# A nanobody against a GIY-YIG nuclease family protein

The target is a GIY-YIG nuclease family protein from Hyphomicrobiales. All structures and effects described here come from computational prediction and may not reflect real binding.

Target sequence: MRAFFVYILASHKNGTLYTGVTSDLRRRAFEHREGLSDFTNRHQVKRLVFMEEHATAASAIKREKAIKSWPRQWKIALIEKENPEWFDLYRQLNR

Starting nanobody: EVQLVESGGGVVQPGGSLRLSCVASRITFPPLLMAWYRQTPGNQRDWLATIYLRGTTNYADSVKGRFTVSRDNAKNTVYLQMNSLRPEDTALYYCRDNINEYWGQGTLVTVSS

Structure prediction before any mutation:
């Protein structure tokens, strides 16, 4: 049984945002932090600030597309509902 | 590794209530995302509800309005309050850390007259 995640990375609080989707949140977040993704590394967008679980890839992809089209203020509101301080959620993933 | 232990299952009559608990241990931080599932014999585990660290919740339509998930981060415990129970709610109930993909062993709920 596999969950899918829509996630948002930030360069810092109120910084540049990147929205993505993955079936392996831990590995994808690690890859971004270690500079293993060329595009987010070039833009220093590495902090995992939001995640949202979806049961299917289709639901996650639809949500990702919607979020990418949103005004920045709506993306900030989404992040701050569960992470008002924009902590790096990767550091809070238990091993 | 994260370790999850469910409790609170039992036998109840239709229309009754139960509260399940899931205690997380071997953790550094309260789990960011926890979920409840249930399983009947011969079937896949069905997702019921998810709760995020600060209390945002999401529910399957089949249990919305009857089941409530909550958490106490000081105790590293997630709860499932089940009300208006029906015979079709009879199942083995599991909690899961969906990010790390760890399951508890389950607690049995039987709804029968």
């Amino acid at each position: 049984m596999r969950a899918f995640f829509v996630y948002i990375l930030a360069s810092h609080k109120n910084g540049t945002l990147y929205t993505g989707v993955t079936s392996d949140l831990r590995r994808r977040a690690f890859e971004h932090r270690e500079g293993l993704s060329d595009f987010t590394n070039r833009h220093q967008v590495k902090r995992l600030v939001f995640m949202e679980e979806h049961a299917t890839a289709a639901s996650a992809i639809k949500r990702e597309k919607a979020i990418k089209s949103w005004p920045r203020q709506w993306k900030i509101a989404l992040i701050e509902k569960e992470n008002p301080e924009w902590f790096d959620l990767y550091r809070q993933l238990n091993r | 590794e994260v370790q999850l232990v469910e409790s609170g299952g039992g036998v109840v009559q239709p229309g009754g209530s139960l509260r399940l608990s899931c205690v997380a241990s071997r953790i550094t931080f309260p789990p960011l995302l926890m979920a409840w599932y249930r399983q009947t014999p011969g079937n896949q585990r069905d997702w019921l509800a998810t709760i995020y660290l600060r209390g945002t919740t999401n529910y399957a339509d089949s249990v919305k309005g009857r089941f409530t998930v909550s958490r106490d981060n000081a105790k590293n415990t997630v709860y499932l309050q089940m009300n208006s129970l029906r015979p079709e709610d009879t199942a083995l109930y599991y909690c899961r850390d969906n990010i790390n993909e760890y399951w508890g062993q389950g607690t049995l709920v039987t709804v029968s007259s």

Residues are numbered sequentially along each chain, not by an antibody scheme. At the start, the binder's Leu32 and Leu33 in CDR1 and Ile99 in CDR3 cover the target's Met51. CDR2 gathers around the target's Glu82, while binder Thr50 and Asn98 hydrogen-bond to its Glu53. Framework residues Tyr37 and Trp103 rest on the target's Met1.

Every swap is made in the binder, and each design is compared with its parent, the best design so far.

## CDR2 and the target's central strand

Problem: Binder Arg54 hydrogen-bonds to target Glu82 and lies against Pro84. What is the predicted effect on binding of arginine 54 to lysine?

Solution: Decline, and a large one. No reliable pose emerges. Lysine keeps the charge, so arginine's broad, hydrogen-bonding tip probably matters.

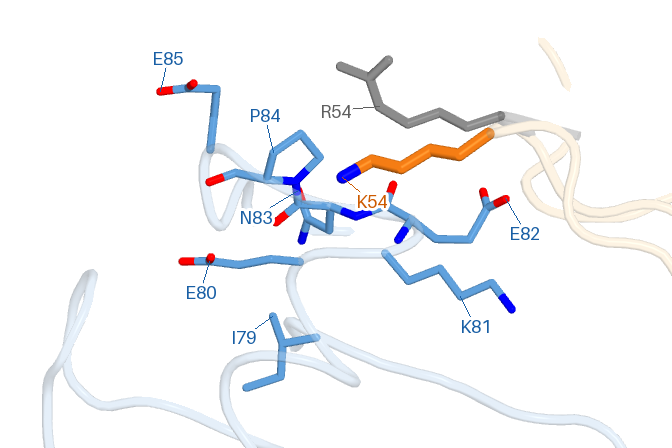
Arginine 54 to lysine, laid onto the parent's pose near Glu82 and Pro84, with the old side chain gray, the new orange and target residues blue. In every panel, a dashed line is a polar contact in that particular model; some don't hold up in repeat predictions, and the text doesn't count them.

Problem: Binder Leu33 touches target Met51, and Tyr52 touches Glu82 and bonds to the Glu53 backbone. Would leucine 33 to tryptophan with tyrosine 52 to valine make the modelled complex more or less stable?

Solution: Much less stable, with no dependable placement. Tryptophan may crowd the strand, and valine cannot supply tyrosine's hydrogen bond.

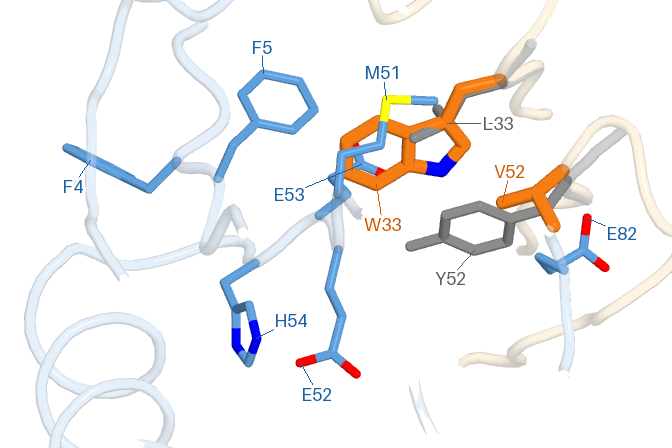
Leucine 33 to tryptophan and tyrosine 52 to valine, on the parent's pose near Met51 and Glu53.

Problem: I need a binder at least as good as the parent. Is leucine 33 to valine, at the contact with target Met51, predicted to clear that bar?

Solution: Yes, and it surpasses it, becoming the new parent. Valine still touches Met51, while binder Thr28 gains a bond to the target's Leu93 backbone. A shorter side chain may let the loops settle better.

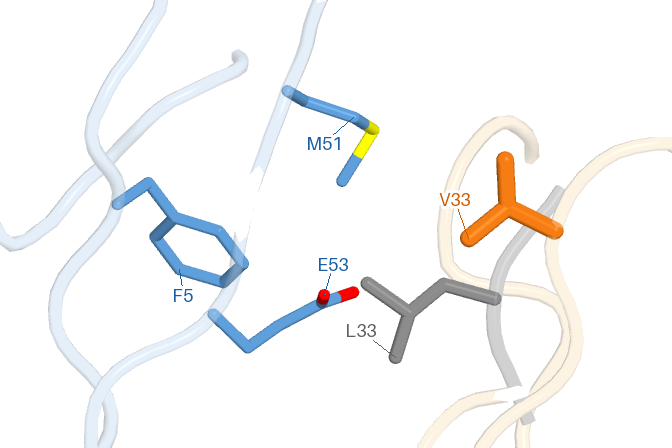
Leucine 33 to valine beside Phe5, Met51 and Glu53.

## CDR1 and the neighboring CDR2 loop

Problem: Binder Phe29 leans on target Leu93, and its backbone bonds to Asn94. What is the expected binding consequence of phenylalanine 29 to tryptophan?

Solution: A steep decline. The nanobody finds no convincing pose, perhaps because the larger ring fits poorly beside the target's tail.

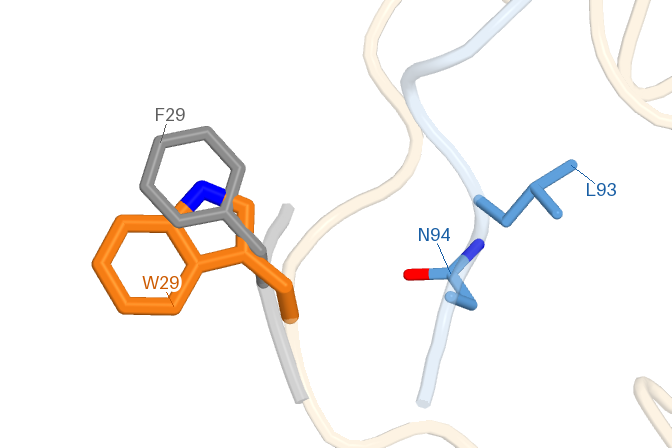
Phenylalanine 29 to tryptophan near Leu93 and Asn94.

Problem: The backbone of binder Leu53 bonds to target Glu82. With leucine 53 to glutamate, is the predicted complex more or less stable?

Solution: Far less stable, and its arrangement is uncertain. A negative charge here plausibly repels Glu82.

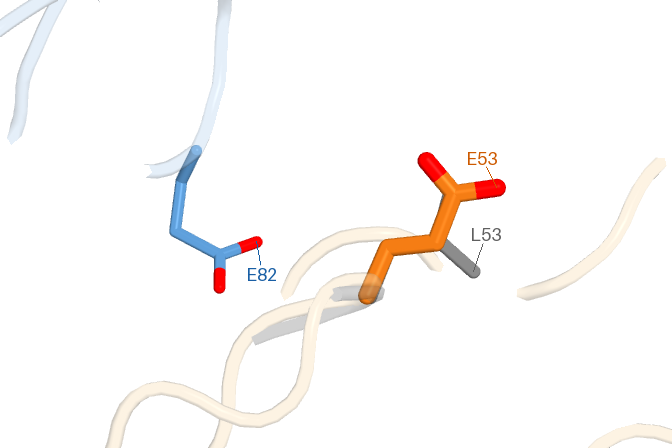
Leucine 53 to glutamate, on the parent's pose beside Glu82.

Problem: Binder Thr28 hydrogen-bonds to target Leu93 and Asn94. Is threonine 28 to leucine expected to be at least as good as the parent?

Solution: No, it falls far short, lacking a credible pose. Leucine has no hydroxyl for such bonds, and its bulk may disturb the loop.

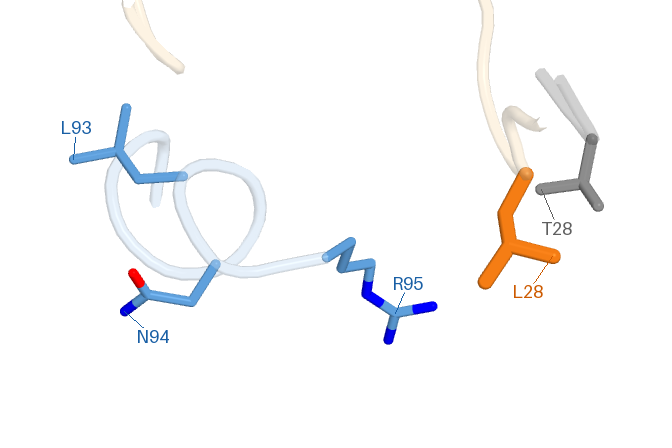
Threonine 28 to leucine near Leu93, Asn94 and Arg95.

Problem: Binder Phe29 contacts target Leu93 and Asn94, and Leu32 now touches Gln92. What do phenylalanine 29 to serine and leucine 32 to phenylalanine do to predicted binding?

Solution: Improvement. Both swaps carry forward. Ser29 makes no lasting contact and binder Thr28 loses bonds to the target's tail, but Phe32 reaches target Glu82, Asn83, Leu89 and Leu93. That broader packing may outweigh the losses, though neither swap is tested alone.

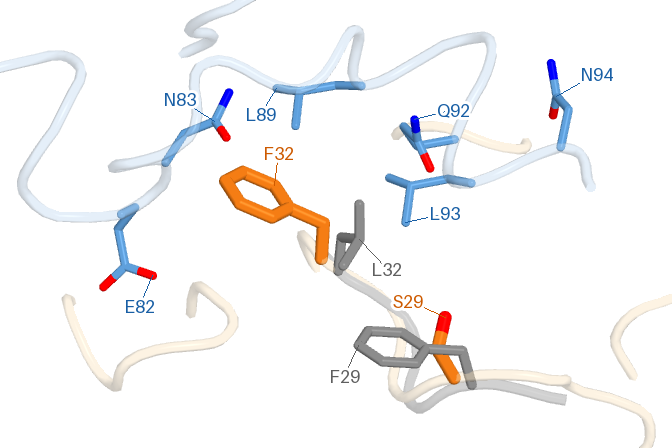
Leucine 32 to phenylalanine and phenylalanine 29 to serine near Glu82, Leu89 and Leu93.

## Across the three loops

Problem: Binder Ile99 nestles among target Met51, Leu89, Tyr90 and Leu93, while Asn100 grazes Arg26. Would isoleucine 99 to glutamate with asparagine 100 to histidine raise or lower modelled stability?

Solution: Lower it greatly, leaving no trustworthy pose. Burying a charge in this oily patch is the likely cost, though histidine may contribute.

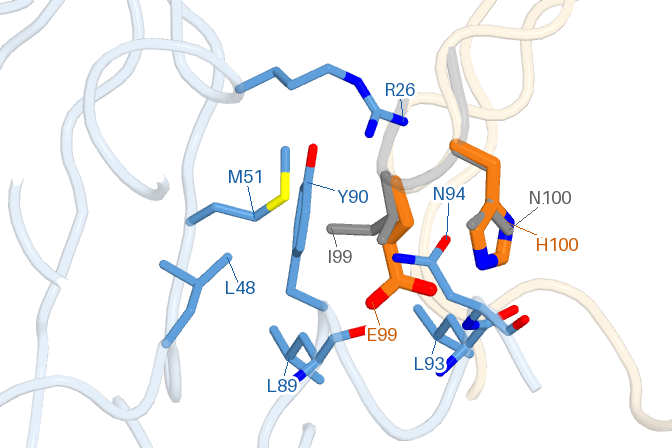
Isoleucine 99 to glutamate and asparagine 100 to histidine, on the parent's pose near Arg26, Met51 and Tyr90.

Problem: Binder Tyr52 and Arg54 both lie against target Glu82, bonding to the backbones of Met51 and Lys81 respectively. Do tyrosine 52 to asparagine and arginine 54 to tyrosine hold the parent's predicted level?

Solution: No, they miss it widely, with no clear docking. Asparagine lacks tyrosine's reach, and position 54 loses its positive charge beside an acidic residue.

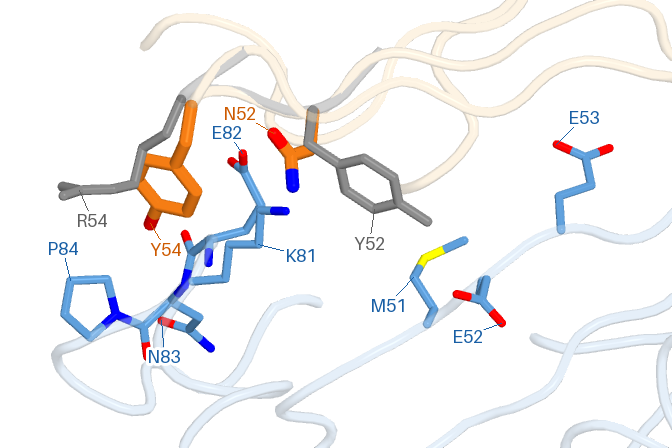
Arginine 54 to tyrosine and tyrosine 52 to asparagine, on the parent's pose near Met51 and Glu82.

Problem: Binder Thr50 bonds to target Glu53, and Arg54 to Lys81 and Glu82. How does predicted binding respond to threonine 50 to alanine with arginine 54 to tyrosine?

Solution: It declines sharply, and the pose is unresolved. Alanine removes a bonding hydroxyl and arginine is lost again, so either could be responsible.

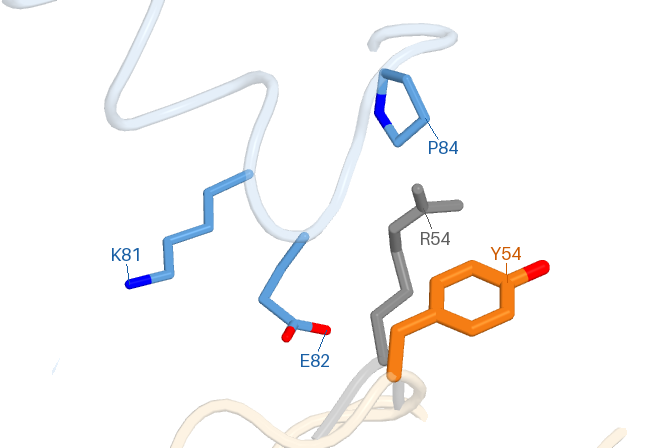
Arginine 54 to tyrosine, on the parent's pose near Lys81, Glu82 and Pro84.

Problem: Binder Asn58 brushes target Glu52 and Glu53, while Glu101 forms a salt bridge with Arg26 close to Asp24. With asparagine 58 to tryptophan and glutamate 101 to tyrosine, is the computed complex more or less stable?

Solution: Much less stable, without a settled pose. Tyrosine cannot form the salt bridge, and two large rings may be hard to accommodate.

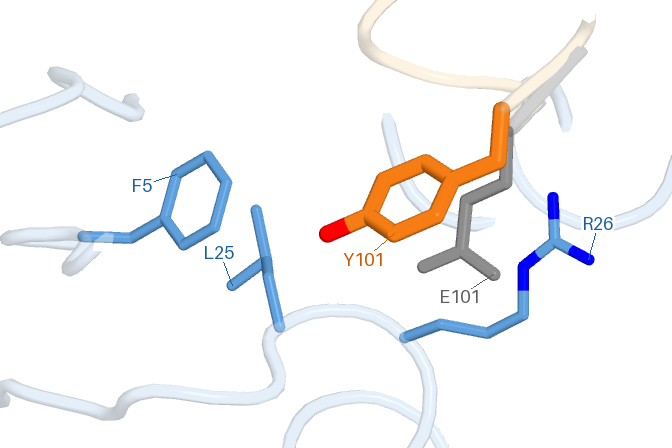
Glutamate 101 to tyrosine near Phe5, Leu25 and Arg26.

Problem: Binder Val33 touches target Met51, and the Gly55 backbone bonds to Glu82. Are valine 33 to alanine and glycine 55 to glutamate predicted to at least match the parent?

Solution: Yes, and they far surpass it, forming the next parent. Both contacts persist. Binder Phe32 now reaches Met51, and framework Gln44 and Trp47 gain contacts with target Met1 and Ala3. Alanine may make room for closer seating, but its share cannot be separated from glutamate's.

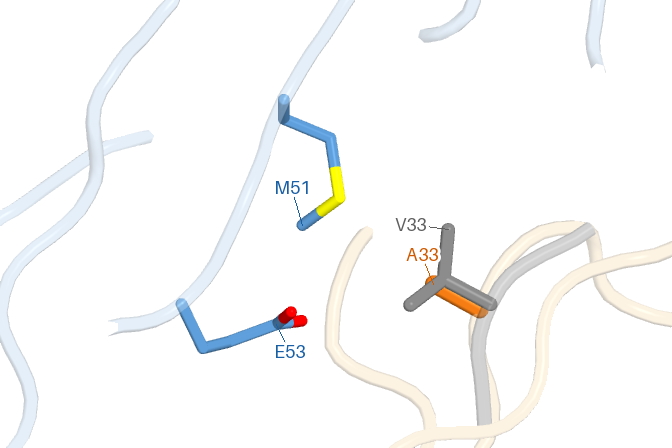
Valine 33 to alanine beside Met51 and Glu53.

Problem: Binder Thr56 rests on target Lys81 and Glu82, bonding twice to the latter. What is the predicted consequence of threonine 56 to asparagine?

Solution: Decline, by a wide margin. Asparagine keeps these contacts, so they do not explain the drop. Elsewhere, binder Glu55 loses its bond to Glu82 and Glu101 its salt bridge, suggesting a wider shift.

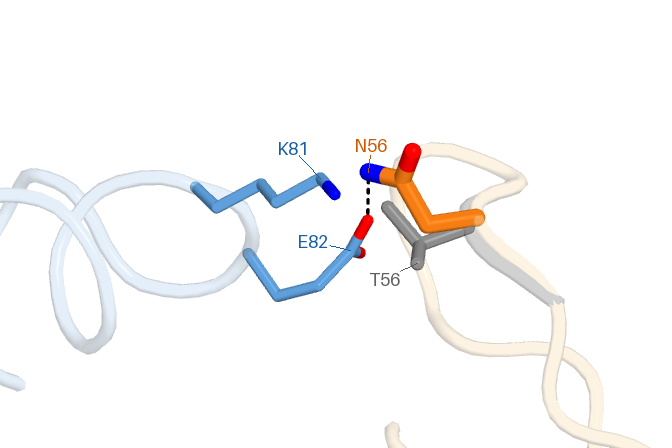
Threonine 56 to asparagine beside Lys81 and Glu82.

## The hydrophobic patch and the CDR3 flanks

Problem: Binder Ser29 has no regular partner, while Phe32 covers target Met51, Glu82 and Leu89. Would serine 29 to arginine with phenylalanine 32 to valine give a more or less stable predicted complex?

Solution: Far less stable. Arg29 gains a backbone bond to target Asn94, but Val32 touches only Gln92, and several framework contacts disappear. Valine is probably too short to span the patch.

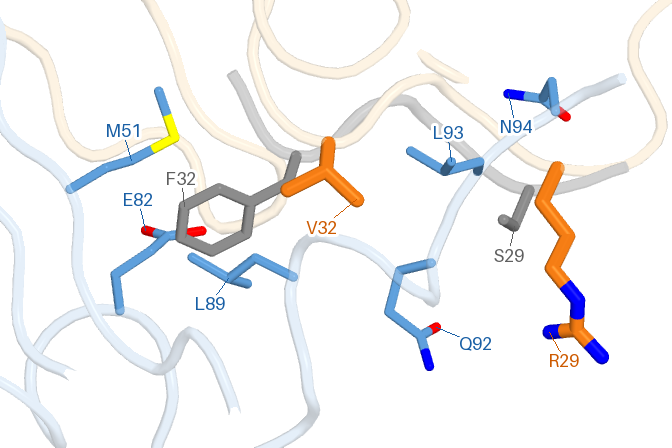
Phenylalanine 32 to valine and serine 29 to arginine near Met51, Gln92 and Asn94.

Problem: Binder Phe32 and Thr56 both touch target Glu82. Are phenylalanine 32 to aspartate and threonine 56 to histidine expected to meet the parent's standard?

Solution: No, they fall well below it, with no reliable pose. Aspartate likely suits neither the hydrophobic patch nor Glu82, and histidine may add to the loss.

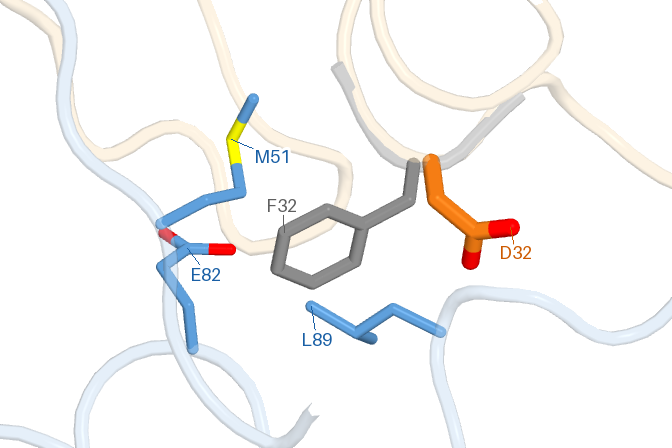
Phenylalanine 32 to aspartate, on the parent's pose near Met51, Glu82 and Leu89.

Problem: Binder Arg96 lies against target Met1, and Tyr102 skims Arg95. What do arginine 96 to leucine and tyrosine 102 to aspartate do to modelled binding?

Solution: They cause a large decline. Leu96 scarcely reaches Met1, Asp102 finds no steady partner, and binder Gln44 and Arg45 also release Met1. Arg96 may help hold the target's N-terminus in place.

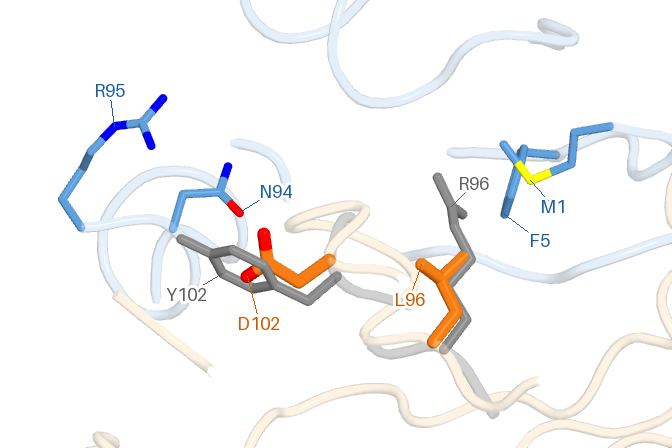
Arginine 96 to leucine and tyrosine 102 to aspartate near Met1 and Arg95.

Problem: Binder Phe32 spans target Met51, Glu82 and Leu89, and Thr56 bonds to Glu82. Do phenylalanine 32 to tryptophan and threonine 56 to histidine make the predicted complex more or less stable?

Solution: Much less stable. Trp32 shifts to target Leu89 and Gln92, binder Ala33 leaves Met51, and His56 loses the side-chain bond to Glu82. Both rings may be too bulky.

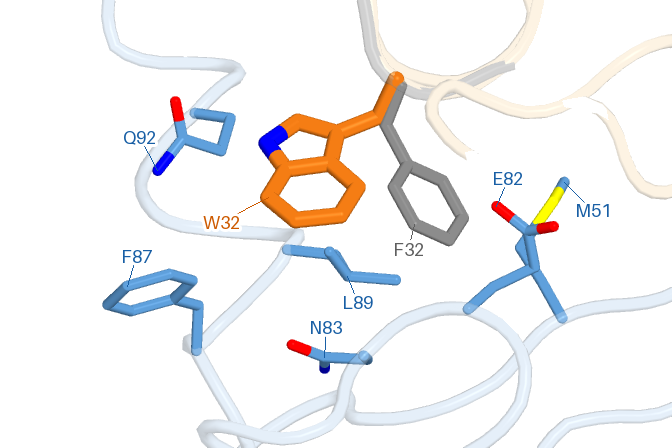
Phenylalanine 32 to tryptophan near Met51, Leu89 and Gln92.

Problem: Binder Asn98 bonds to target Glu53, and Glu101 pairs with Arg26. Are asparagine 98 to serine and glutamate 101 to glycine predicted to be as good as the parent?

Solution: No, they fall short. Serine keeps the Glu53 bond, but glycine gives up the salt bridge, and binder Gln44 and Trp47 lose N-terminal contacts. The missing charge pair is a plausible contributor.

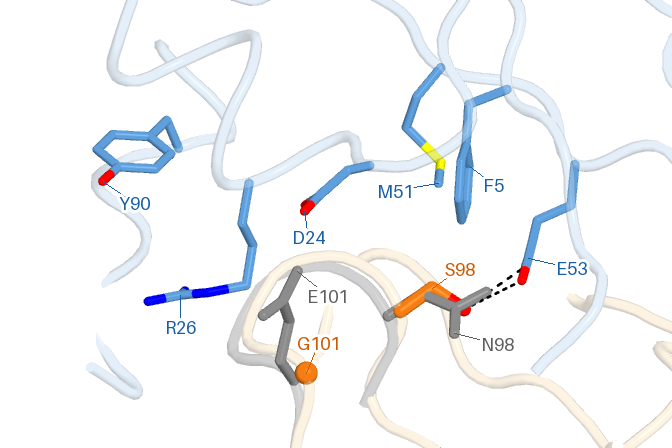
Asparagine 98 to serine and glutamate 101 to glycine near Arg26 and Glu53.

Problem: Binder Arg96 rests on target Met1. What is the expected effect on binding of arginine 96 to methionine?

Solution: Decline, and a severe one. Met96 holds no steady contact, binder Tyr37 and Arg45 leave Met1, and Asp46 loses its salt bridge to target Arg2. As with leucine, a hydrophobic chain seems unable to replace arginine's charged tip.

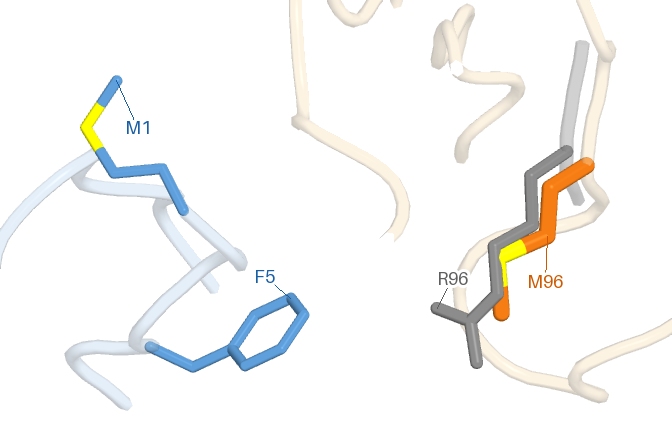
Arginine 96 to methionine near Met1 and Phe5.

## What the target asks of a binder

The best design carries Ser29, Phe32, Ala33 and Glu55. It has a confidently modelled interface and is predicted to bind far better than the start.

Final sequence: EVQLVESGGGVVQPGGSLRLSCVASRITSPPFAMAWYRQTPGNQRDWLATIYLRETTNYADSVKGRFTVSRDNAKNTVYLQMNSLRPEDTALYYCRDNINEYWGQGTLVTVSS

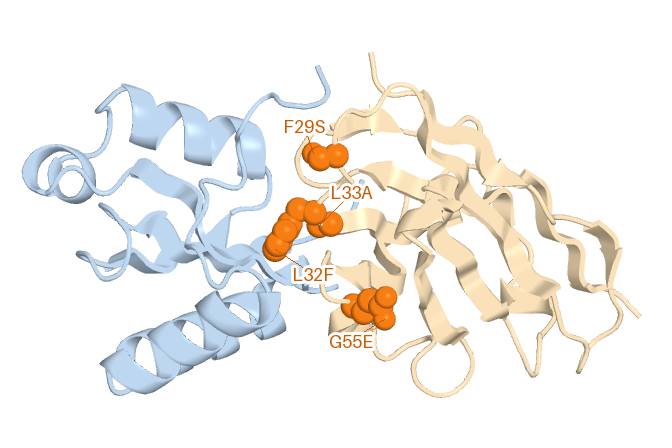
The whole final complex, with the target pale blue, the binder pale orange and side chains changed from the start as orange spheres.

Over the target's Met51 and Leu89, the predictions favor phenylalanine at binder position 32, a small residue at 33 and hydrophobic Ile99. Around target Glu82, they favor Arg54 and Thr56 in a loop whose backbone supplies much of the bonding. Polar binder residues Thr50, Tyr52 and Asn98 serve target Glu53, and acidic Glu101 pairs with target Arg26. The target's N-terminus is held by binder Arg96 and framework residues, including Gln44 through Trp47.

The predictions argue against tryptophan in CDR1, leucine at 28, and acids at 32, 53 or 99, although glutamate is accepted at 55. Several of these lessons rest on paired swaps and remain tentative. Even conservative changes at 54 and 56 are predicted to be costly.